The binder covers a broad surface on the small subunit of acetolactate synthase from an unclassified Armatimonadota bacterium: an exposed strand edge, the helix beside it, and a second stretch of strand nearer the C-terminus.

Target: MSTRLHTITALVHNESGTLNRLSSLFRRRMFSLASMNAGDCEQDGLSRVTMVVQGDDHDLRQCVRQLDKCIDVIEVQDLNSNQSVQRELAFIQVQADVESRRAILDIAQVMHCEVVHLEPNSITLQVTAEPSRIDQVVALLNPIGITQIVRSGLVAIRVSN

Starting design, a 63-residue minibinder: GEETRKNFLEFFENLAEDLEEQLKENGEDLKVVVLPQLVDPESGYFQVGLQVIPVELAPYVSR

The binder's third strand pairs with target A34 to D40, its first helix lies against target L19 to M30, and its C-terminal end meets target I146 to I149. All structures here are computed, and effects on binding are inferred from those models rather than measured.

## Trial 1: positions 51 and 61

Q51R+V61Y is predicted to be highly advantageous and becomes the best design so far. Binder Q51 simply rested on target S35. Arginine keeps that contact and forms salt bridges with target E88 and D135, which probably offset the nearby positive charge of target R151. Binder V61 only grazed target I149, whereas tyrosine packs against it and R151, hydrogen-bonding to the latter. Either mutation could account for the gain.

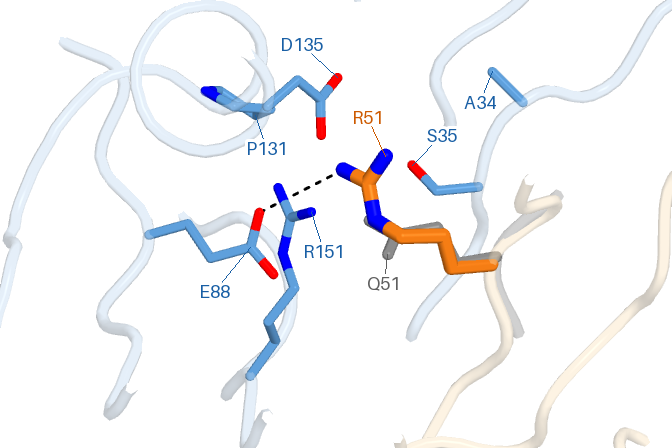
Q51R near target S35, E88, D135 and R151, with the old side chain gray, the new one orange and target residues blue. These views use one predicted model apiece and draw its polar contacts as dashes; the text counts only contacts that most of the models share.

## Trial 2: positions 12, 47 and 60

F12Y+Q47E+Y60F is predicted to be severely damaging. Binder F12 had covered target M36 to A38, Q47 had hydrogen-bonded to the backbone of target S152 to L154, and Y60 had lain along target I146 to I149. The variant finds no reliable placement, so contacts cannot identify the cause.

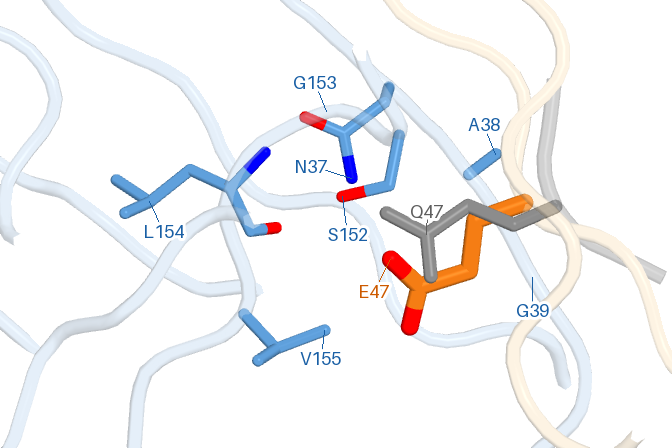
Q47E, laid onto the earlier design's pose, near target N37 and S152 to V155.

## Trial 3: positions 12, 47 and 51

For F12V+Q47N+R51E, the predicted effect is damaging. Valine hardly reaches target M36, and asparagine bonds to target N37 and S152 but no longer to G153 or L154. Glutamate pairs with target R151, yet gives up arginine's salt bridges and sits near the like charge of target E88, plausibly a poor exchange.

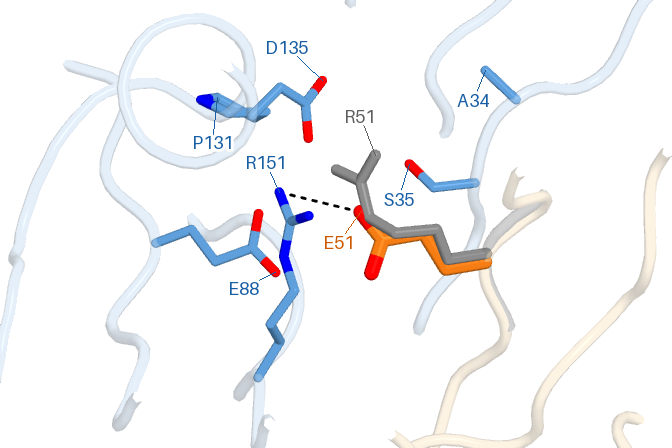
R51E among target E88, D135 and R151.

## Trial 4: positions 4, 60 and 62

T4E+Y60F+S62P is also expected to be damaging. The new residues at binder positions 4 and 60 keep their predecessors' contacts. Proline, which has no amide hydrogen, touches target V150 but loses serine's backbone bond to I149. Binder R51 also lets go of target D135, and Y61 loses its hydrogen bond to target R151.

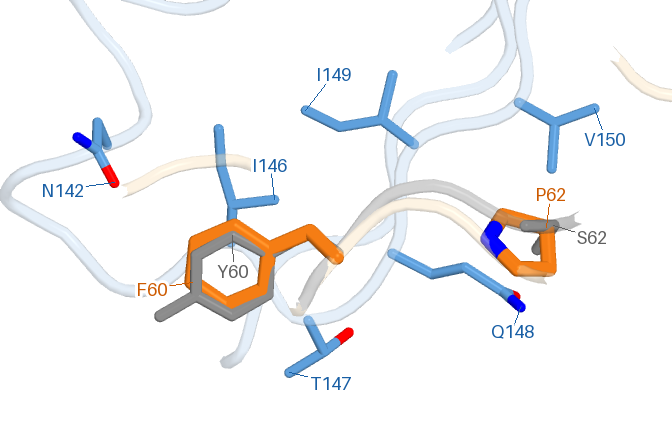
Y60F and S62P beside target I146 to V150.

## Trial 5: positions 12, 60 and 61

The model predicts F12I+Y60F+Y61D to be severely damaging. Isoleucine retains only target M36, and phenylalanine only target T147. Aspartate makes no lasting contact, although target R151 offers an opposite charge. Binder L57 and S62 lose their contacts too, suggesting that the C-terminal end loosens without the tyrosines.

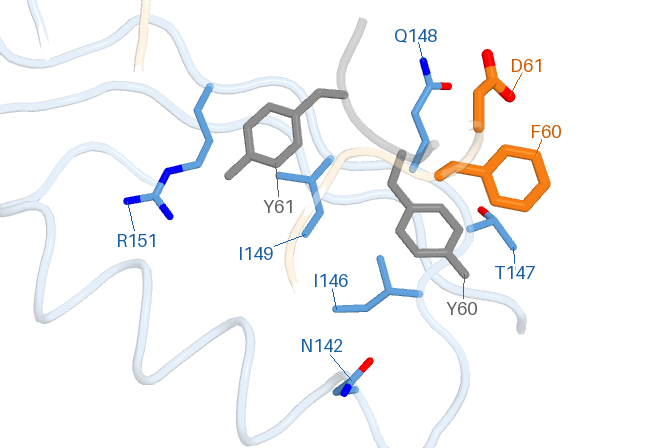
Y60F and Y61D near target I146 to I149 and R151.

## Trial 6: positions 8 and 50

F8L+L50F is predicted to be damaging. Leucine keeps the old ring's contacts with target L19, A38 and S47 and adds N14, while binder F50 adds packing on target M36. The cost may lie farther away, where binder F46 loses its hydrogen bonds to target D40 and R51 its salt bridge to target D135.

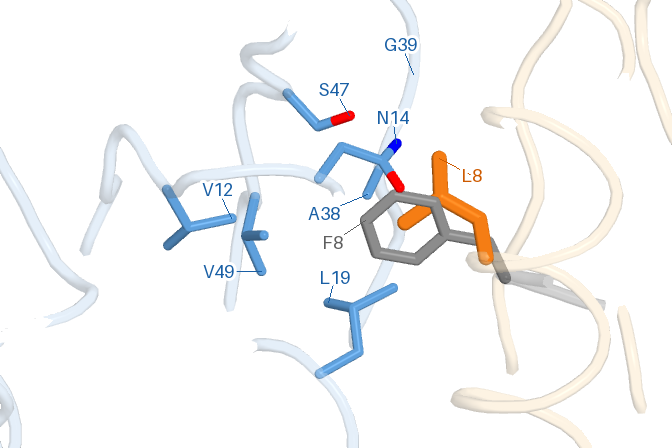
F8L among target N14, L19, A38 and S47.

## Trial 7: positions 35, 60 and 61

With L35M+Y60T+Y61S, the prediction is severely damaging. Methionine settles against target F91 and V150 to S152, an area leucine only brushed. Threonine and serine, however, hold nothing steadily where the tyrosines covered target I146 to I149 and R151. They are probably too small to span the gap.

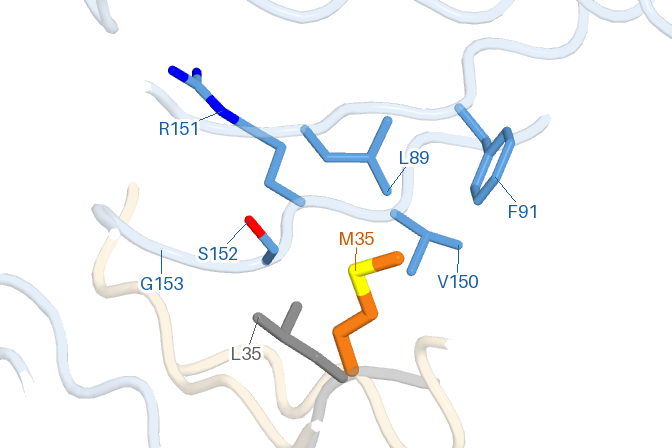
L35M near target F91 and V150 to S152.

## Trial 8: positions 2 and 62

E2L+S62P comes out as damaging in the prediction. Binder position 2 stays clear of the target with either residue. Proline again trades the backbone bond with target I149 for contact with V150, and the polar links to target D135 and R151 break as in trial 4. That repetition implicates the proline.

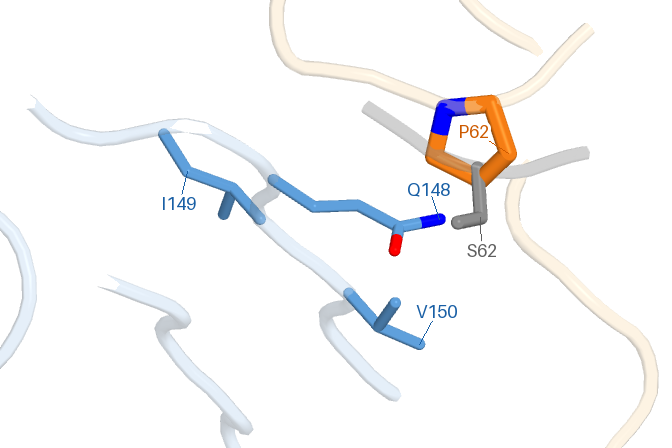
S62P beside target Q148, I149 and V150.

## Trial 9: positions 12 and 52

F12Y+V52W is predicted to be severely damaging, and the model cannot place the variant with confidence. Binder F12 had lain on target M36 to A38, and V52 had paired with target A34. Both F12Y variants lack a dependable pose, hinting that a hydroxyl fits poorly here, though tryptophan's bulk could also be responsible.

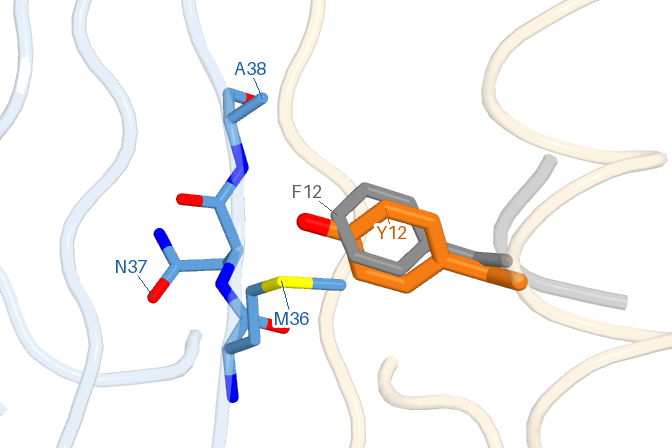
F12Y near target M36, N37 and A38.

## Trial 10: positions 8, 12 and 46

F8L+F12I+F46Y is predicted to be advantageous and is carried forward as the best design so far. Leucine keeps target L19, A38 and S47 and adds G39, while isoleucine retains M36 and A38 but releases N37. Tyrosine preserves the hydrogen bonds to target D40, without the old ring's packing. Binder N7 now engages target N14 and S16, and L15 reaches target M36, although S62 loses its backbone bond.

Smaller side chains may let the first helix seat better. Still, F8L and F12I each appeared earlier in damaging combinations, so the credit belongs to the set.

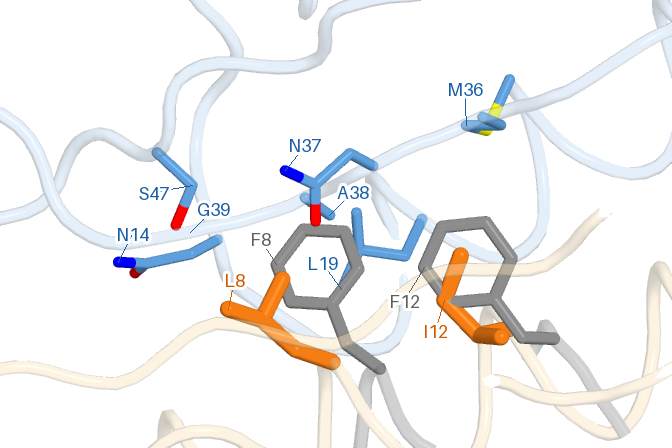
F8L and F12I against target L19, M36 to G39 and S47.

## Trial 11: positions 22, 35 and 60

Against this new baseline, Q22L+L35Q+Y60L is predicted to be damaging. Binder position 22 loses target M30, and position 35 remains marginal. Leucine at 60 keeps the backbone bond to target I149 but misses Q148, and binder L57 leaves target V138. Several small losses may add up.

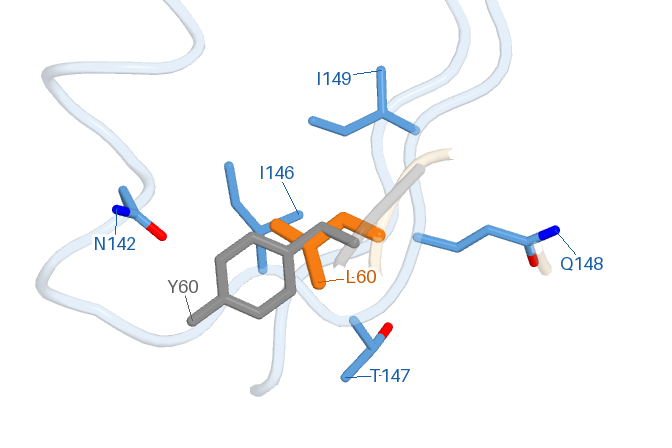
Y60L beside target I146 to I149.

## Trial 12: positions 15 and 19

L15A+L19Q should be tolerated, with no clear predicted change, and is not kept. Alanine loses target L33 and only skims M36, while glutamine rests on L33 as leucine did. Binder F11 gains target F26 and V49, perhaps compensating for the smaller neighbor.

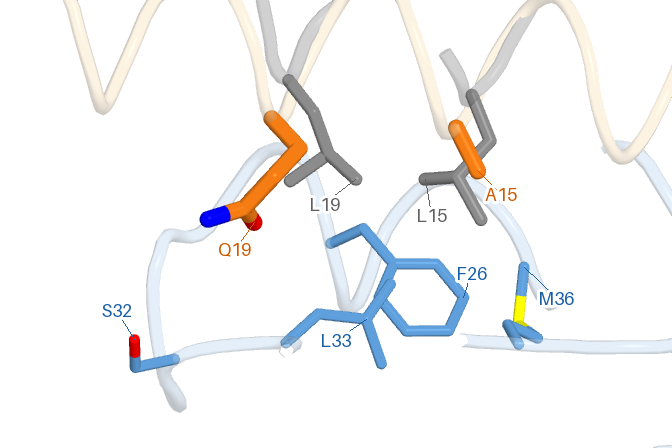
L15A and L19Q near target F26, L33 and M36.

## Trial 13: positions 15, 19 and 50

L15A+L19Q+L50F is likewise predicted to be tolerated, leaving the best design so far unchanged. Alanine touches target M36, glutamine hydrogen-bonds to the backbone of target L33, and phenylalanine extends leucine's packing to L33. Hydrogen bonds to target N14 and D40 are lost. Compared with trial 12, L50F makes little difference, perhaps because alanine leaves it room.

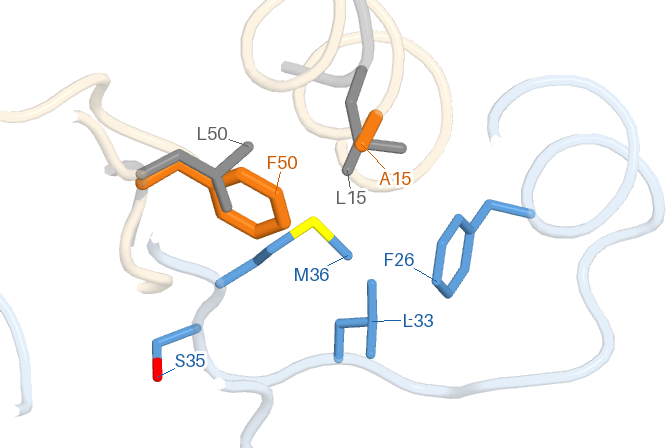
L50F and L15A near target L33, S35 and M36.

## Trial 14: positions 4, 19 and 60

The prediction for T4I+L19Q+Y60L is neutral: the set is tolerated but not adopted. Isoleucine still touches target N14, and glutamine target L33, though binder N7 disengages. Leucine again misses target Q148 while holding I146, T147 and I149, so an aromatic ring at binder position 60 appears dispensable.

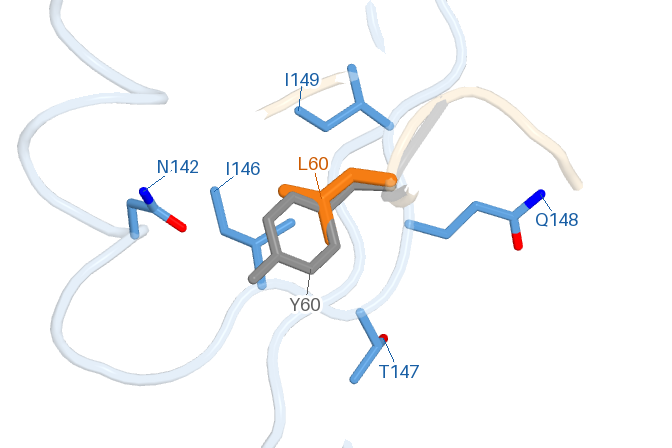
Y60L alongside target N142 and I146 to I149.

## Trial 15: positions 46, 51 and 63

Y46I+R51V+R63K is expected to be severely damaging. Isoleucine maintains the hydrogen bonds to target D40, and lysine loses only a glancing contact with target Q148. Valine keeps target S35 but gives up R151 and the salt bridges to E88 and D135, the likeliest cost. Binder Q47 also releases target S152.

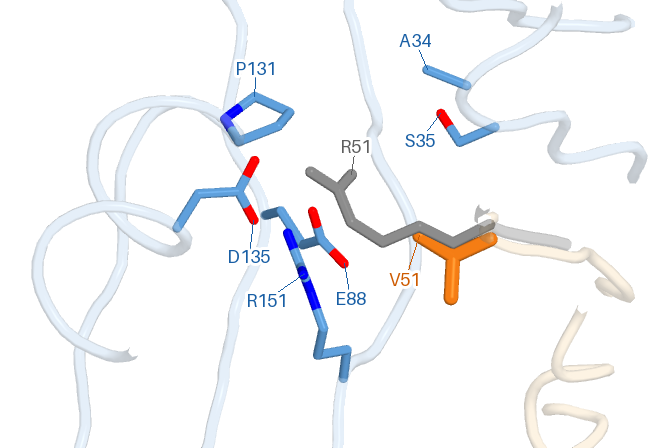
R51V near target S35, E88, D135 and R151.

## Trial 16: positions 8 and 15

L8F+L15F is predicted to be damaging. The ring at binder position 8 gains target V12 but loses G39, and that at 15 adds target F26. Binder N7 parts from target N14 and S16, so the extra bulk may shift the helix.

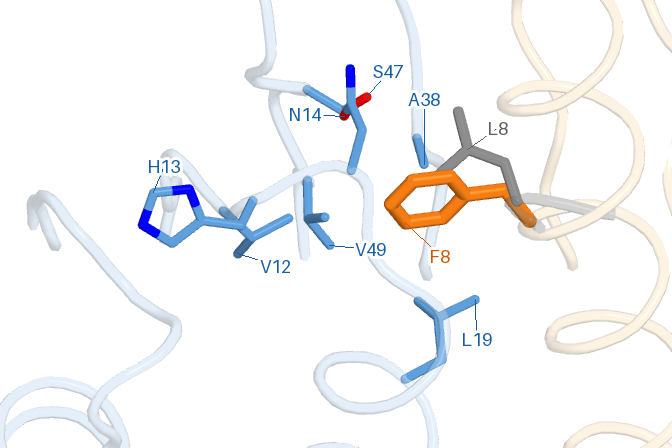
L8F among target V12, L19, A38 and S47.

## Trial 17: positions 7, 8 and 50

Modelling marks N7K+L8F+L50I as severely damaging. Lysine merely brushes target N14 and S16, losing asparagine's hydrogen bond. Phenylalanine again reaches target V12 at the expense of G39, and isoleucine keeps target M36 but drops S35. Binder Y46 gains contacts, so these changes only partly explain the size of the effect.

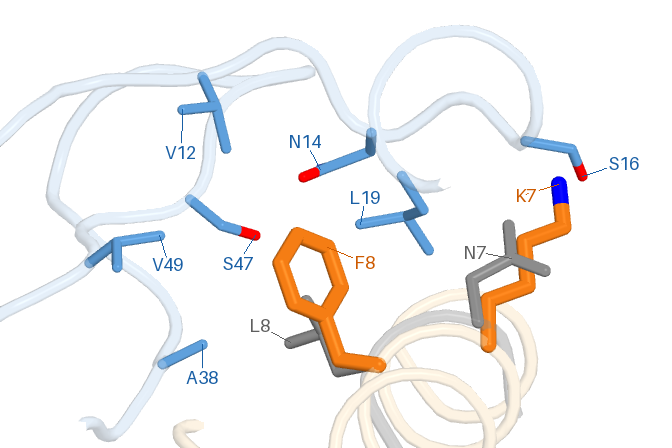
L8F and N7K near target V12, N14, S16 and L19.

## Trial 18: positions 47, 52 and 60

Q47N+V52F+Y60F is predicted to be severely damaging. Asparagine and F60 preserve the old contacts, but binder F52 loses valine's backbone pairing with target A34 while packing on L33 and A34. Binder L8, L19 and L50 also shed contacts. A bulky residue may pry up this end of the strand, consistent with V52W.

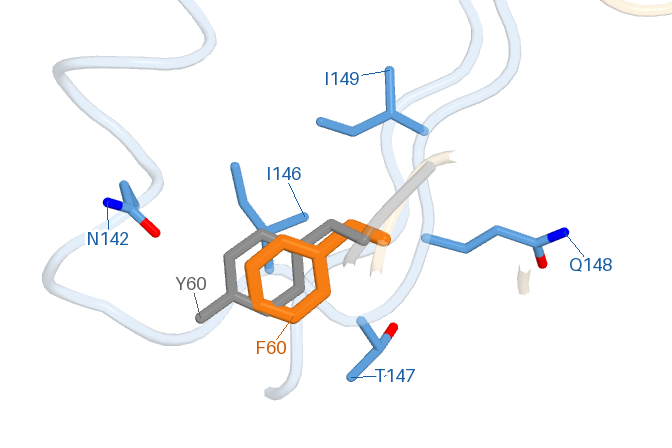
Y60F beside target I146 to I149.

## Trial 19: positions 46 and 47

For Y46N+Q47L, the expected effect is severely damaging. Asparagine keeps tyrosine's bonds to target D40 and adds another. Leucine touches target V155 but cannot reproduce glutamine's hydrogen bond to target S152, and binder N7 loses its bond to target N14. The lost polar links are a plausible cause, though neither mutation is isolated.

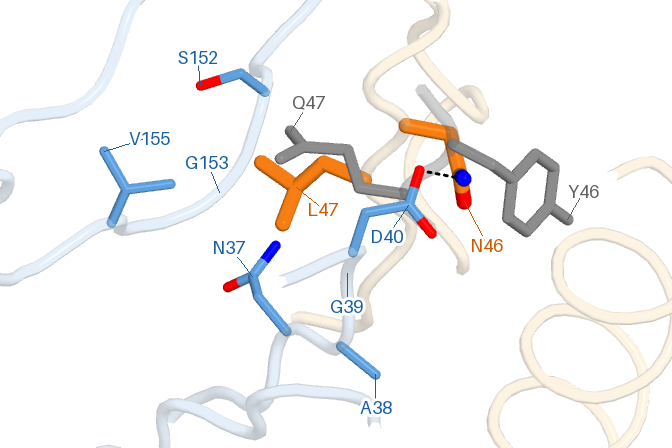
Q47L and Y46N near target D40, S152 and V155.

## What the target wants

The best design overall comes from trial 10. It carries F8L+F12I+F46Y+Q51R+V61Y and is predicted to be far better than the start, with a confidently modelled interface.

Final design: GEETRKNLLEFIENLAEDLEEQLKENGEDLKVVVLPQLVDPESGYYQVGLRVIPVELAPYYSR

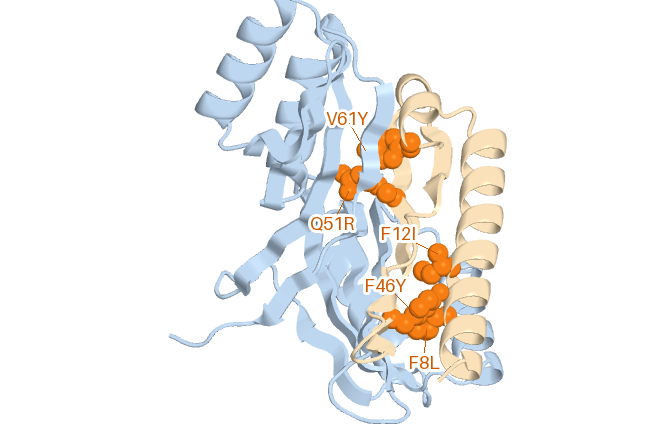
The final complex, with the target pale blue, the binder pale orange and side chains that differ from the start as orange spheres.

The predictions favor a binder strand whose positions 46, 48, 50 and 52 pair with the backbone of target D40, A38, M36 and A34. Along it, they favor glutamine at 47 to bond to target S152, arginine at 51 for target E88 and D135, and a compact valine at 52.

On the binder's first helix, the preferred combination has leucine at 8 and isoleucine at 12, with F11 covering the target's hydrophobic patch and N7 bonding to target N14. Binder positions 4, 15 and 19 allow some variation. Near the C-terminus, the models favor a sizeable hydrophobic side chain at 60 and tyrosine at 61, against target I149 and R151.

Since mutations came in groups, the cautions are inferences: avoid tyrosine at binder position 12, losing the positive charge at 51, aromatic bulk at 52, small polar residues at 60 and 61, and proline at 62.